User: The target is the head-tail adaptor protein from the Terrabacteria group.

Target sequence: MLLDSGIATIWRGRNTASAGSMPLLVFDVKYFQSYYGDKTVGITRYWTAAAYDDRADLLIEVQRNAGISTADRCQLVPYFDSAAAGYYKILQVQHLLDSDGQPMTDLTLERIDSIDSP

Starting binder: SKEELEKIKDILQPMHFYFVQAYRAAEEEAEKNPSEEIEELIEILEEIVEILQQMVLFIFNQL

This is the structural model for those sequences.
Amino acid sequence: MLLDSGIATIWRGRNTASAGSMPLLVFDVKYFQSYYGDKTVGITRYWTAAAYDDRADLLIEVQRNAGISTADRCQLVPYFDSAAAGYYKILQVQHLLDSDGQPMTDLTLERIDSIDSP
Amino acid sequence: SKEELEKIKDILQPMHFYFVQAYRAAEEEAEKNPSEEIEELIEILEEIVEILQQMVLFIFNQL
């Protein structure tokens, strides 16, 4: 599958709390960067919003990376769909092969207002 | 050096965007006016985009 929708950056949390304090995660560690493909757009036009998970806003595909987890955050810089720009929680990580047998990682994303949103 | 790799990445990313635009335009034209010529163009554009993806992903792995 072509990764033709823009650039995805996976940010990892770093605990910045003082010793003995509650954890305070700041997502400022760039773990991974890849072009992405928007798989939500690849679904037929007969799909409606009711066909998706209520929390999920996008489904994207990136180059395979087994280290990505739901504890990470995703930032999108789209080529065309400017409404997709911003920060996302990663709800689900699925490691798949595409139709050409290429290893890929699919990410189910929920939009958030900032990268550090709970 | 990582500085040089960043500069190369900055050159290649606009090229990826340019060819993605051409690929999508060719797909739209093929939906309206199917032909062997437009399908051949789509295949060529797909190959160019895949090559650019591989080059930039290689650079990501070095940074």

All structures and binding effects here come from computational prediction, not laboratory measurement.

In the binder's first helix, Y23 rests on target L2, while R24 forms a salt bridge with target D4 and lies against F80. Would Y23N+R24D be a predicted gain or loss for binding?

Advisor: A loss, and the variant has no reliable modelled pose. Aspartate would put a negative charge beside target D4, and asparagine offers L2 less surface, so either edit could be responsible. The starting design remains the incumbent.

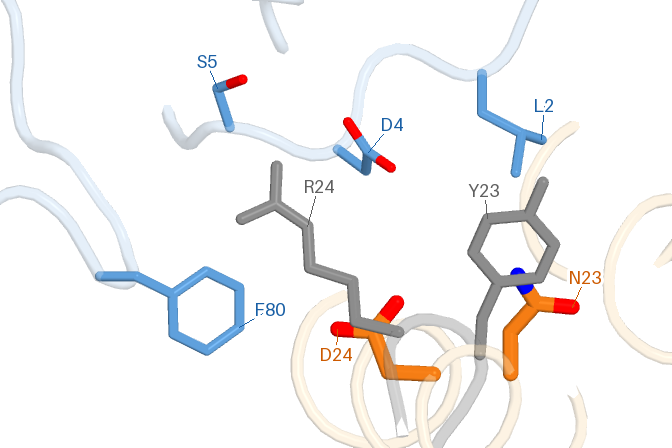
Y23N+R24D near target L2, D4 and F80, with old side chains gray, new ones orange and target residues blue. Each close-up shows one of several predicted models, with close polar atoms joined by dashes; the text goes by what most predictions agree on, which may be fewer bonds.

User: Binder V20 sits against target D4, Y79 and F80, R24 pairs with D4, and F60, in the second helix, covers target Q33 and S34. Is the V20R+R24F+F60Q variant predicted to bind more strongly?

Advisor: No, it appears to bind far more weakly, and the edits are dropped. It cannot be placed on the target with confidence. Arginine may crowd the space valine fills, but the salt bridge and the ring at 60 go too, so the cause is unresolved.

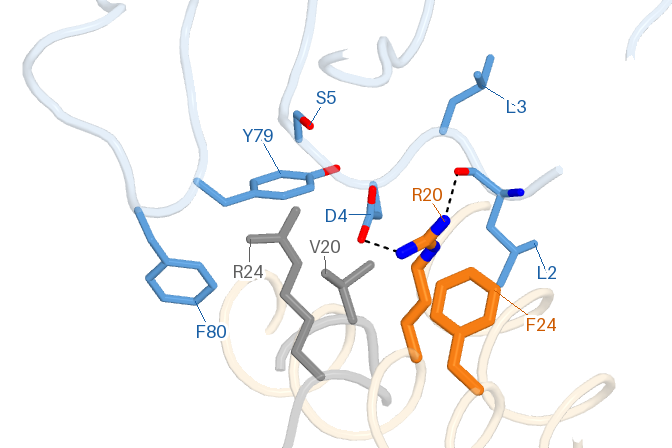
V20R and R24F near target D4, Y79 and F80.

User: Binder H16 contacts target Y35 and Y79, hydrogen bonding to the latter, and binder E46 touches target L2. What is the expected binding outcome of H16A+E46M?

Advisor: Probably greatly diminished binding, so the incumbent stands. No dependable pose emerges. Alanine can replace neither histidine's ring nor its hydrogen bond, a plausible cause, though E46M may contribute.

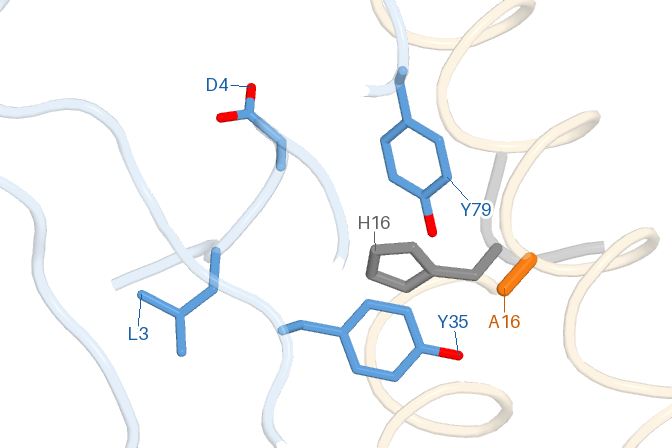
H16A near target Y35 and Y79.

User: Binder E46 and E50 both touch target L2, with E50 near the like-charged target D100, and F60 lies over target Q33 and S34. Would E46L+E50R+F60Y be a predicted gain or loss?

Advisor: Neither one, and none is kept. Binder L46 and Y60 retain the old contacts, while R50 only grazes target L2 and Y23 loses it. Backbone hydrogen bonds appear between binder Q13 and target Y35, and between binder L57 and target Q63. These shifts may offset one another.

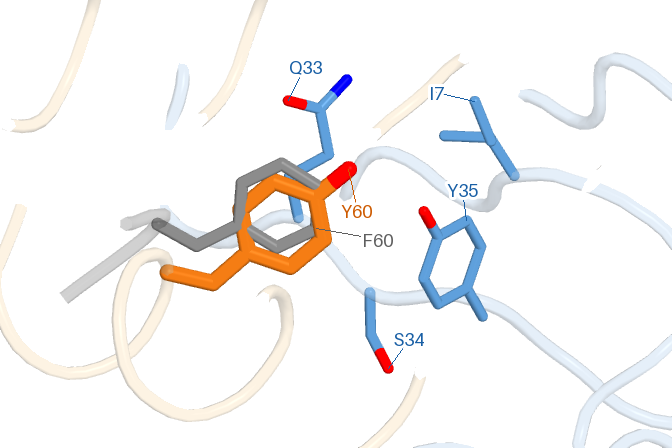
F60Y beside target I7, Q33, S34 and Y35.

User: Binder R24 meets target D4 and F80, Q54 has no consistent partner, and F60 meets target Q33 and S34. Is the R24Y+Q54Y+F60W variant predicted to bind more strongly?

Advisor: Yes, it appears to, and it becomes the incumbent. Binder W60 extends to target I7 and Y35 and hydrogen bonds to Q33. Binder Y24 stays against target D4 and F80, replacing the salt bridge with a hydrogen bond, while Y54 finds no lasting partner. Binder Q13, H16 and Q53 add backbone hydrogen bonds with target Y35, L3 and M1, respectively. Tryptophan's broader ring is a plausible contributor, but no edit is isolated.

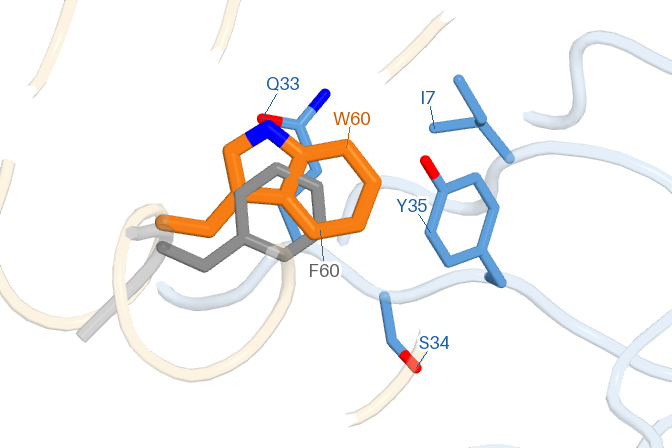
F60W beside target I7, Q33, S34 and Y35.

User: Binder E50 still lies on target L2 near D100, and L57 contacts target S34 and Q63. What is the expected binding outcome of E50L+L57I?

Advisor: Probably improved binding, and both edits join the incumbent. Binder L50 keeps the contact with target L2 without a charge near D100, and I57 adds target F32 and Y35. Binder N61 now touches target F32 and hydrogen bonds to the Q33 backbone, although W60 loses its bond to Q33. Less repulsion and fuller packing could both help.

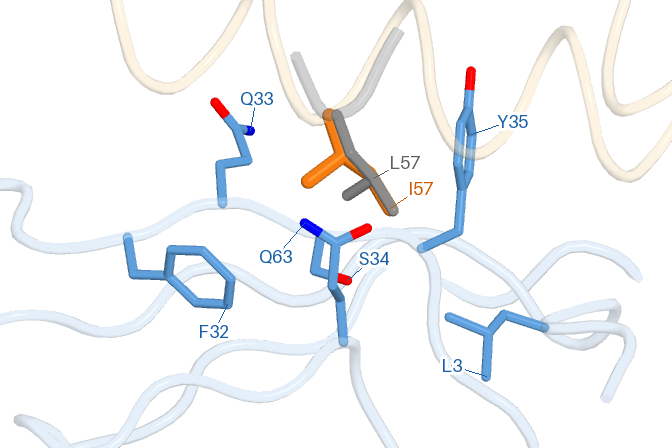
L57I among target F32, S34, Y35 and Q63.

User: Binder F17 rests on target Y79 and F80, and Y54 just brushes target Q63 and Q102. Would F17L+Y54K be a predicted gain or loss?

Advisor: Neither one, so the incumbent stays. Binder L17 reaches both target rings, and K54 skims Q63. Leucine seems to supply enough nonpolar surface here, and position 54 has little contact to lose.

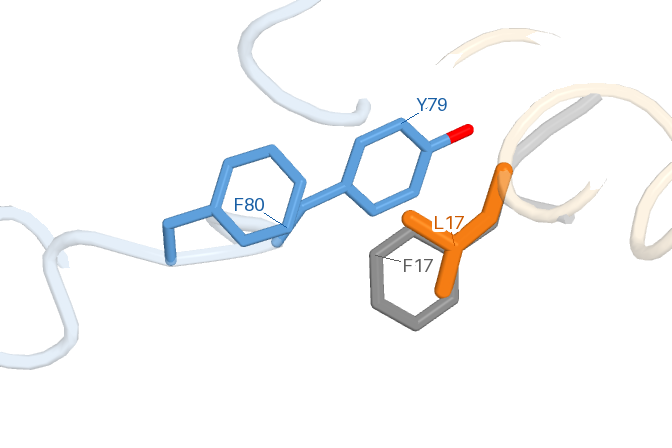
F17L against target Y79 and F80.

User: Binder H16 touches target Y35 and Y79 and hydrogen bonds to Y79 and the L3 backbone. Binder Y23 lies on target L2. Is the H16R+Y23F variant predicted to bind more strongly?

Advisor: No, it appears to bind much more weakly, and is set aside. Binder F23 keeps target L2, and R16 keeps L3 and Y35 but loses Y79. Binder F17 also leaves Y79, Q13 loses target I7 and Y35, and E46 nears the like-charged target D100. Arginine may fit between the tyrosines less well than compact histidine, though the edits are not separated.

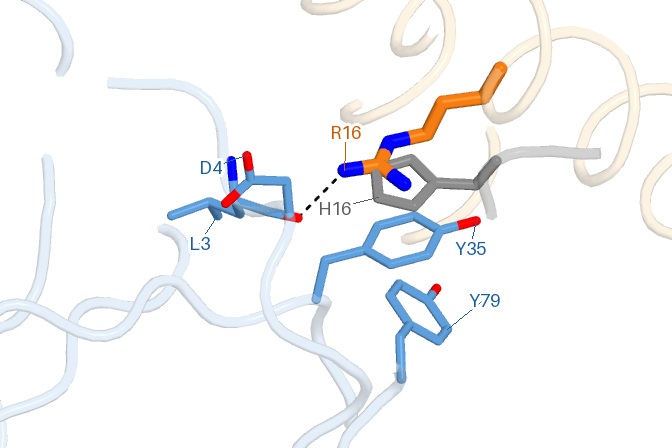
H16R near target L3, Y35 and Y79.

User: Binder L12, in the first helix, makes only glancing contact with target Y35. What is the expected binding outcome of L12S?

Advisor: Probably sharply diminished binding, so leucine stays. Serine still grazes target Y35, but binder Q13 loses its backbone hydrogen bond there. Binder K9 bonds to target Q33 while approaching the like-charged K30, and binder Y54 settles against target Q63. Direct contact at 12 hardly explains so large an effect. Leucine may instead support the binder's own fold and position its neighbours.

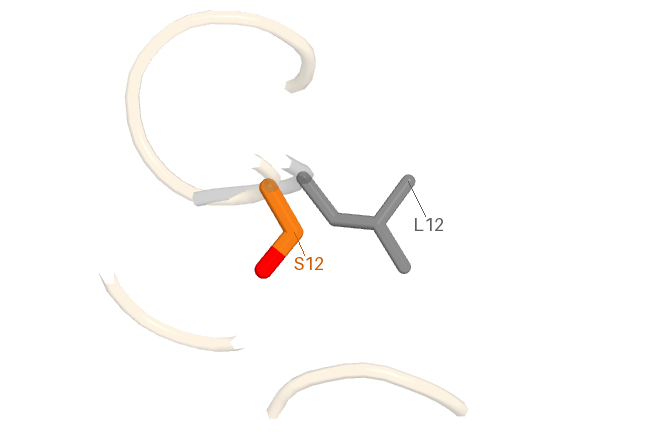
L12S, with no target residue close enough to be drawn.

User: Binder L12 skims target Y35, E46 touches target L2, and N61 meets target F32 and the Q33 backbone. Would L12A+E46W+N61P be a predicted gain or loss?

Advisor: A large loss, with no trustworthy pose, and the incumbent holds. Shrinking L12 echoes the previous round. Proline also tends to disrupt helices and lacks asparagine's bonding amide, and tryptophan adds bulk, so blame cannot be assigned.

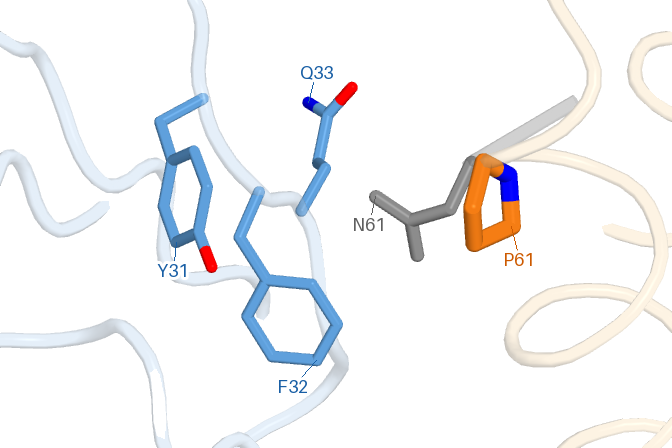
N61P near target Y31, F32 and Q33, with the variant laid onto the earlier design's pose.

User: Binder Q21 leans on target F80. Is the Q21M variant predicted to bind more strongly?

Advisor: No, it appears comparable, so glutamine stays. Methionine makes the same contact, suggesting that a side chain of this length serves with or without a polar tip.

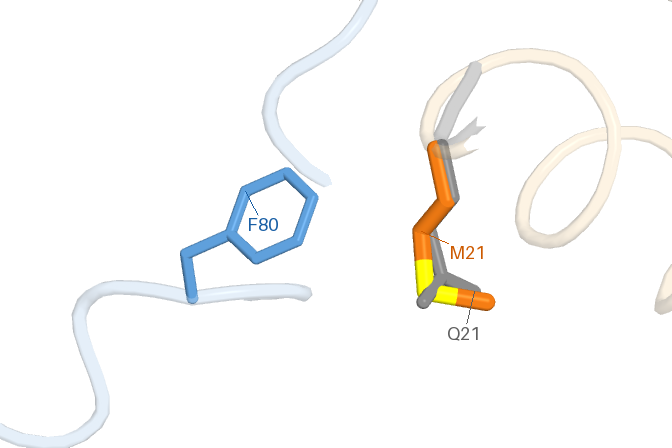
Q21M beside target F80.

User: Binder L50 sits on target L2. What is the expected binding outcome of L50I?

Advisor: Probably unchanged binding, and leucine is retained. Isoleucine also contacts target L2, so this nonpolar spot seems indifferent to where the side chain branches.

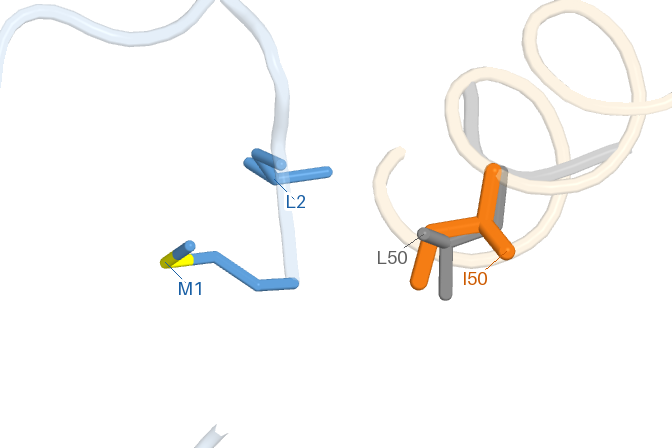
L50I near target M1 and L2.

User: Binder L12 grazes target Y35, V20 contacts target D4 and F80, and E46 touches target L2. Would L12F+V20T+E46D be a predicted gain or loss?

Advisor: A loss, leaving the incumbent in place. Binder F12 has no stable target contact, T20 keeps D4 but loses F80, and D46 trades L2 for proximity to the negative D100. Binder H16 loses target Y79 and Q13 loses I7, though Y54 gains Q63. Poorer packing along the first helix and charge repulsion could both matter.

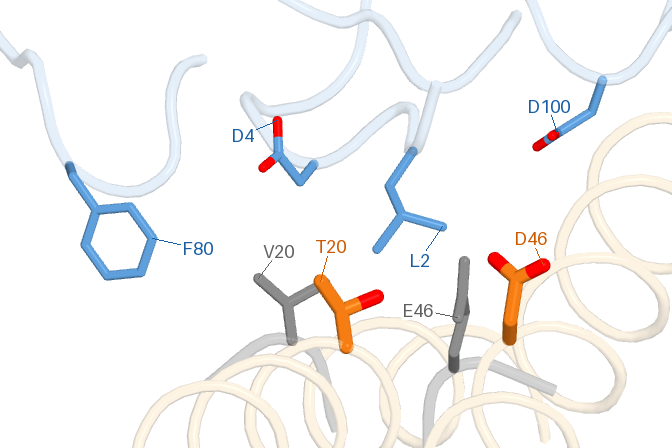
V20T and E46D near target L2, D4, F80 and D100.

User: Binder V49, in the second helix, also touches target L2. Is the V49T variant predicted to bind more strongly?

Advisor: Yes, it appears to, making it the new incumbent. Threonine has valine's shape with a hydroxyl replacing one methyl, and it still contacts target L2. Binder E46 leaves L2 and I57 leaves target F32. With no new interaction, the contacts do not explain the gain.

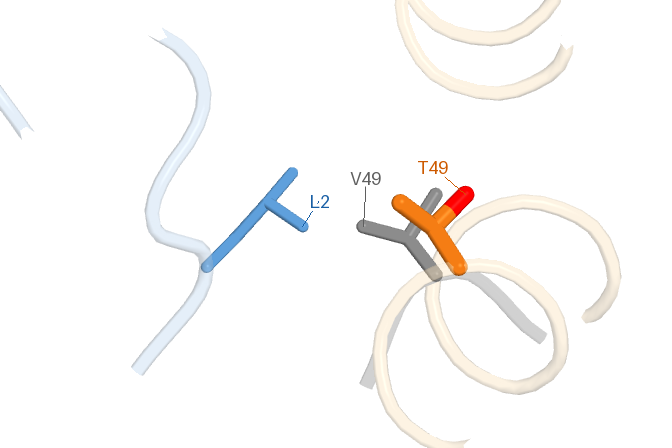
V49T beside target L2.

User: Binder Q13 touches target I7 and shares a backbone hydrogen bond with Y35. Binder F17 rests on target Y79 and F80, and N61 meets target F32 and Q33. What is the expected binding outcome of Q13L+F17L+N61V?

Advisor: Probably much diminished binding, so all three are discarded. Binder L13 touches target Y35 without the bond or I7, L17 keeps only Y79, and V61 disengages. Binder V20 shifts from target D4 to Y79, and I57 loses S34. Since F17L was tolerated earlier, losing the polar side chains at 13 and 61 is the likelier cause.

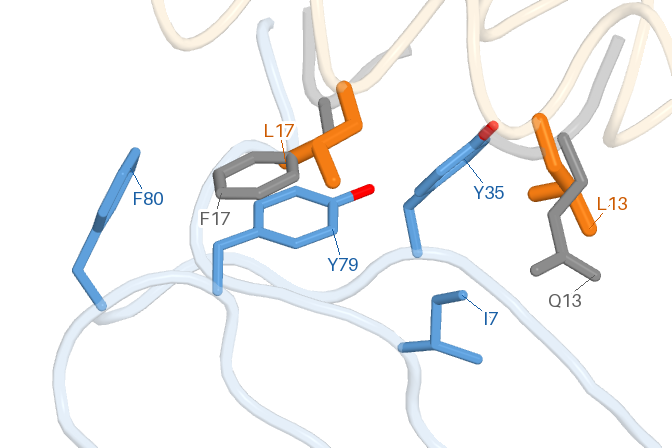
Q13L and F17L near target I7, Y35, Y79 and F80.

User: With binder Q13 still engaging target I7 and Y35, would Q13E be a predicted gain or loss?

Advisor: Neither one, and glutamine remains. Glutamate preserves both the I7 contact and the backbone hydrogen bond with Y35. Its nearly identical shape probably matters more than its charge.

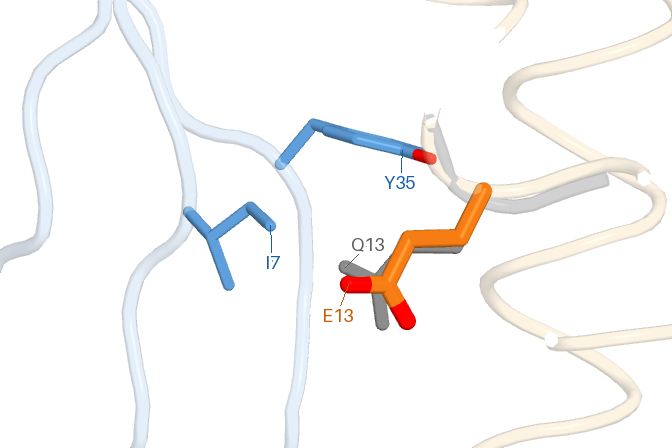
Q13E beside target I7 and Y35.

User: Binder F17 lies on target Y79 and F80, while Y24 touches and hydrogen bonds to target D4. Is the F17P+Y24R variant predicted to bind more strongly?

Advisor: No, it appears to bind more weakly, so the incumbent is unchanged. Binder R24 restores the salt bridge with target D4 and touches F80, but P17 reaches only Y79. Proline may distort the first helix as well as covering less, so this does not establish that arginine is inferior at 24.

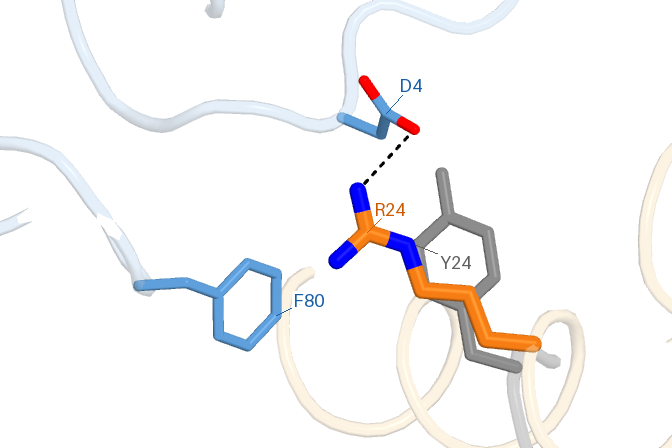
Y24R near target D4 and F80.

User: Which design is best overall, and what does this target want?

Advisor: The best carries R24Y+V49T+E50L+Q54Y+L57I+F60W. It is predicted to bind far better than the start, with a confidently modelled interface.

Final binder: SKEELEKIKDILQPMHFYFVQAYYAAEEEAEKNPSEEIEELIEILEEITLILQYMVIFIWNQL

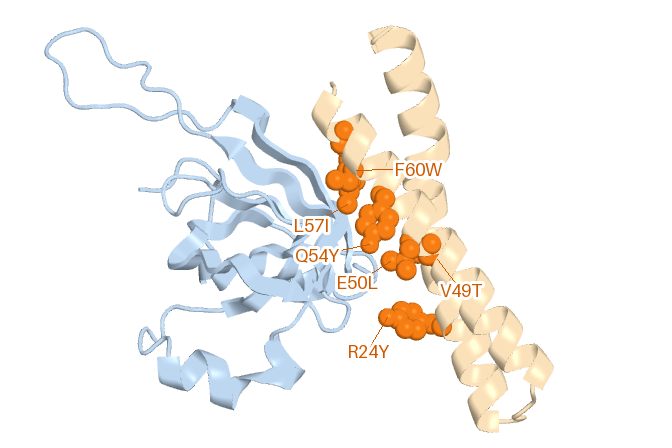
The whole final complex, with the target pale blue, the binder pale orange and side chains that differ from the start as orange spheres.

On the first helix, the predictions favor glutamine or glutamate at 13 for target I7 and Y35, and histidine at 16 against target Y35 and Y79. They favor nonpolar residues at 17 and 20 by target F80, and tyrosine or possibly arginine at 24 to bond with target D4. Binder positions 21 and 54 look more permissive.

Around target L2, they favor binder Y23, threonine at 49, and leucine or isoleucine at 50. Binder Q53, never varied, bonds to the backbone of target M1 and L3. Binder V56, I57, W60 and N61 cover the target strand from F32 to Y35, with tryptophan providing broad contact and asparagine a hydrogen bond.

The predictions argue most directly against replacing binder L12 with a small polar residue, despite its slight target contact. On evidence from combined edits, they also disfavor replacing H16, making 13 and 61 nonpolar, putting proline in the helices, and placing negative charge near target D4 or D100.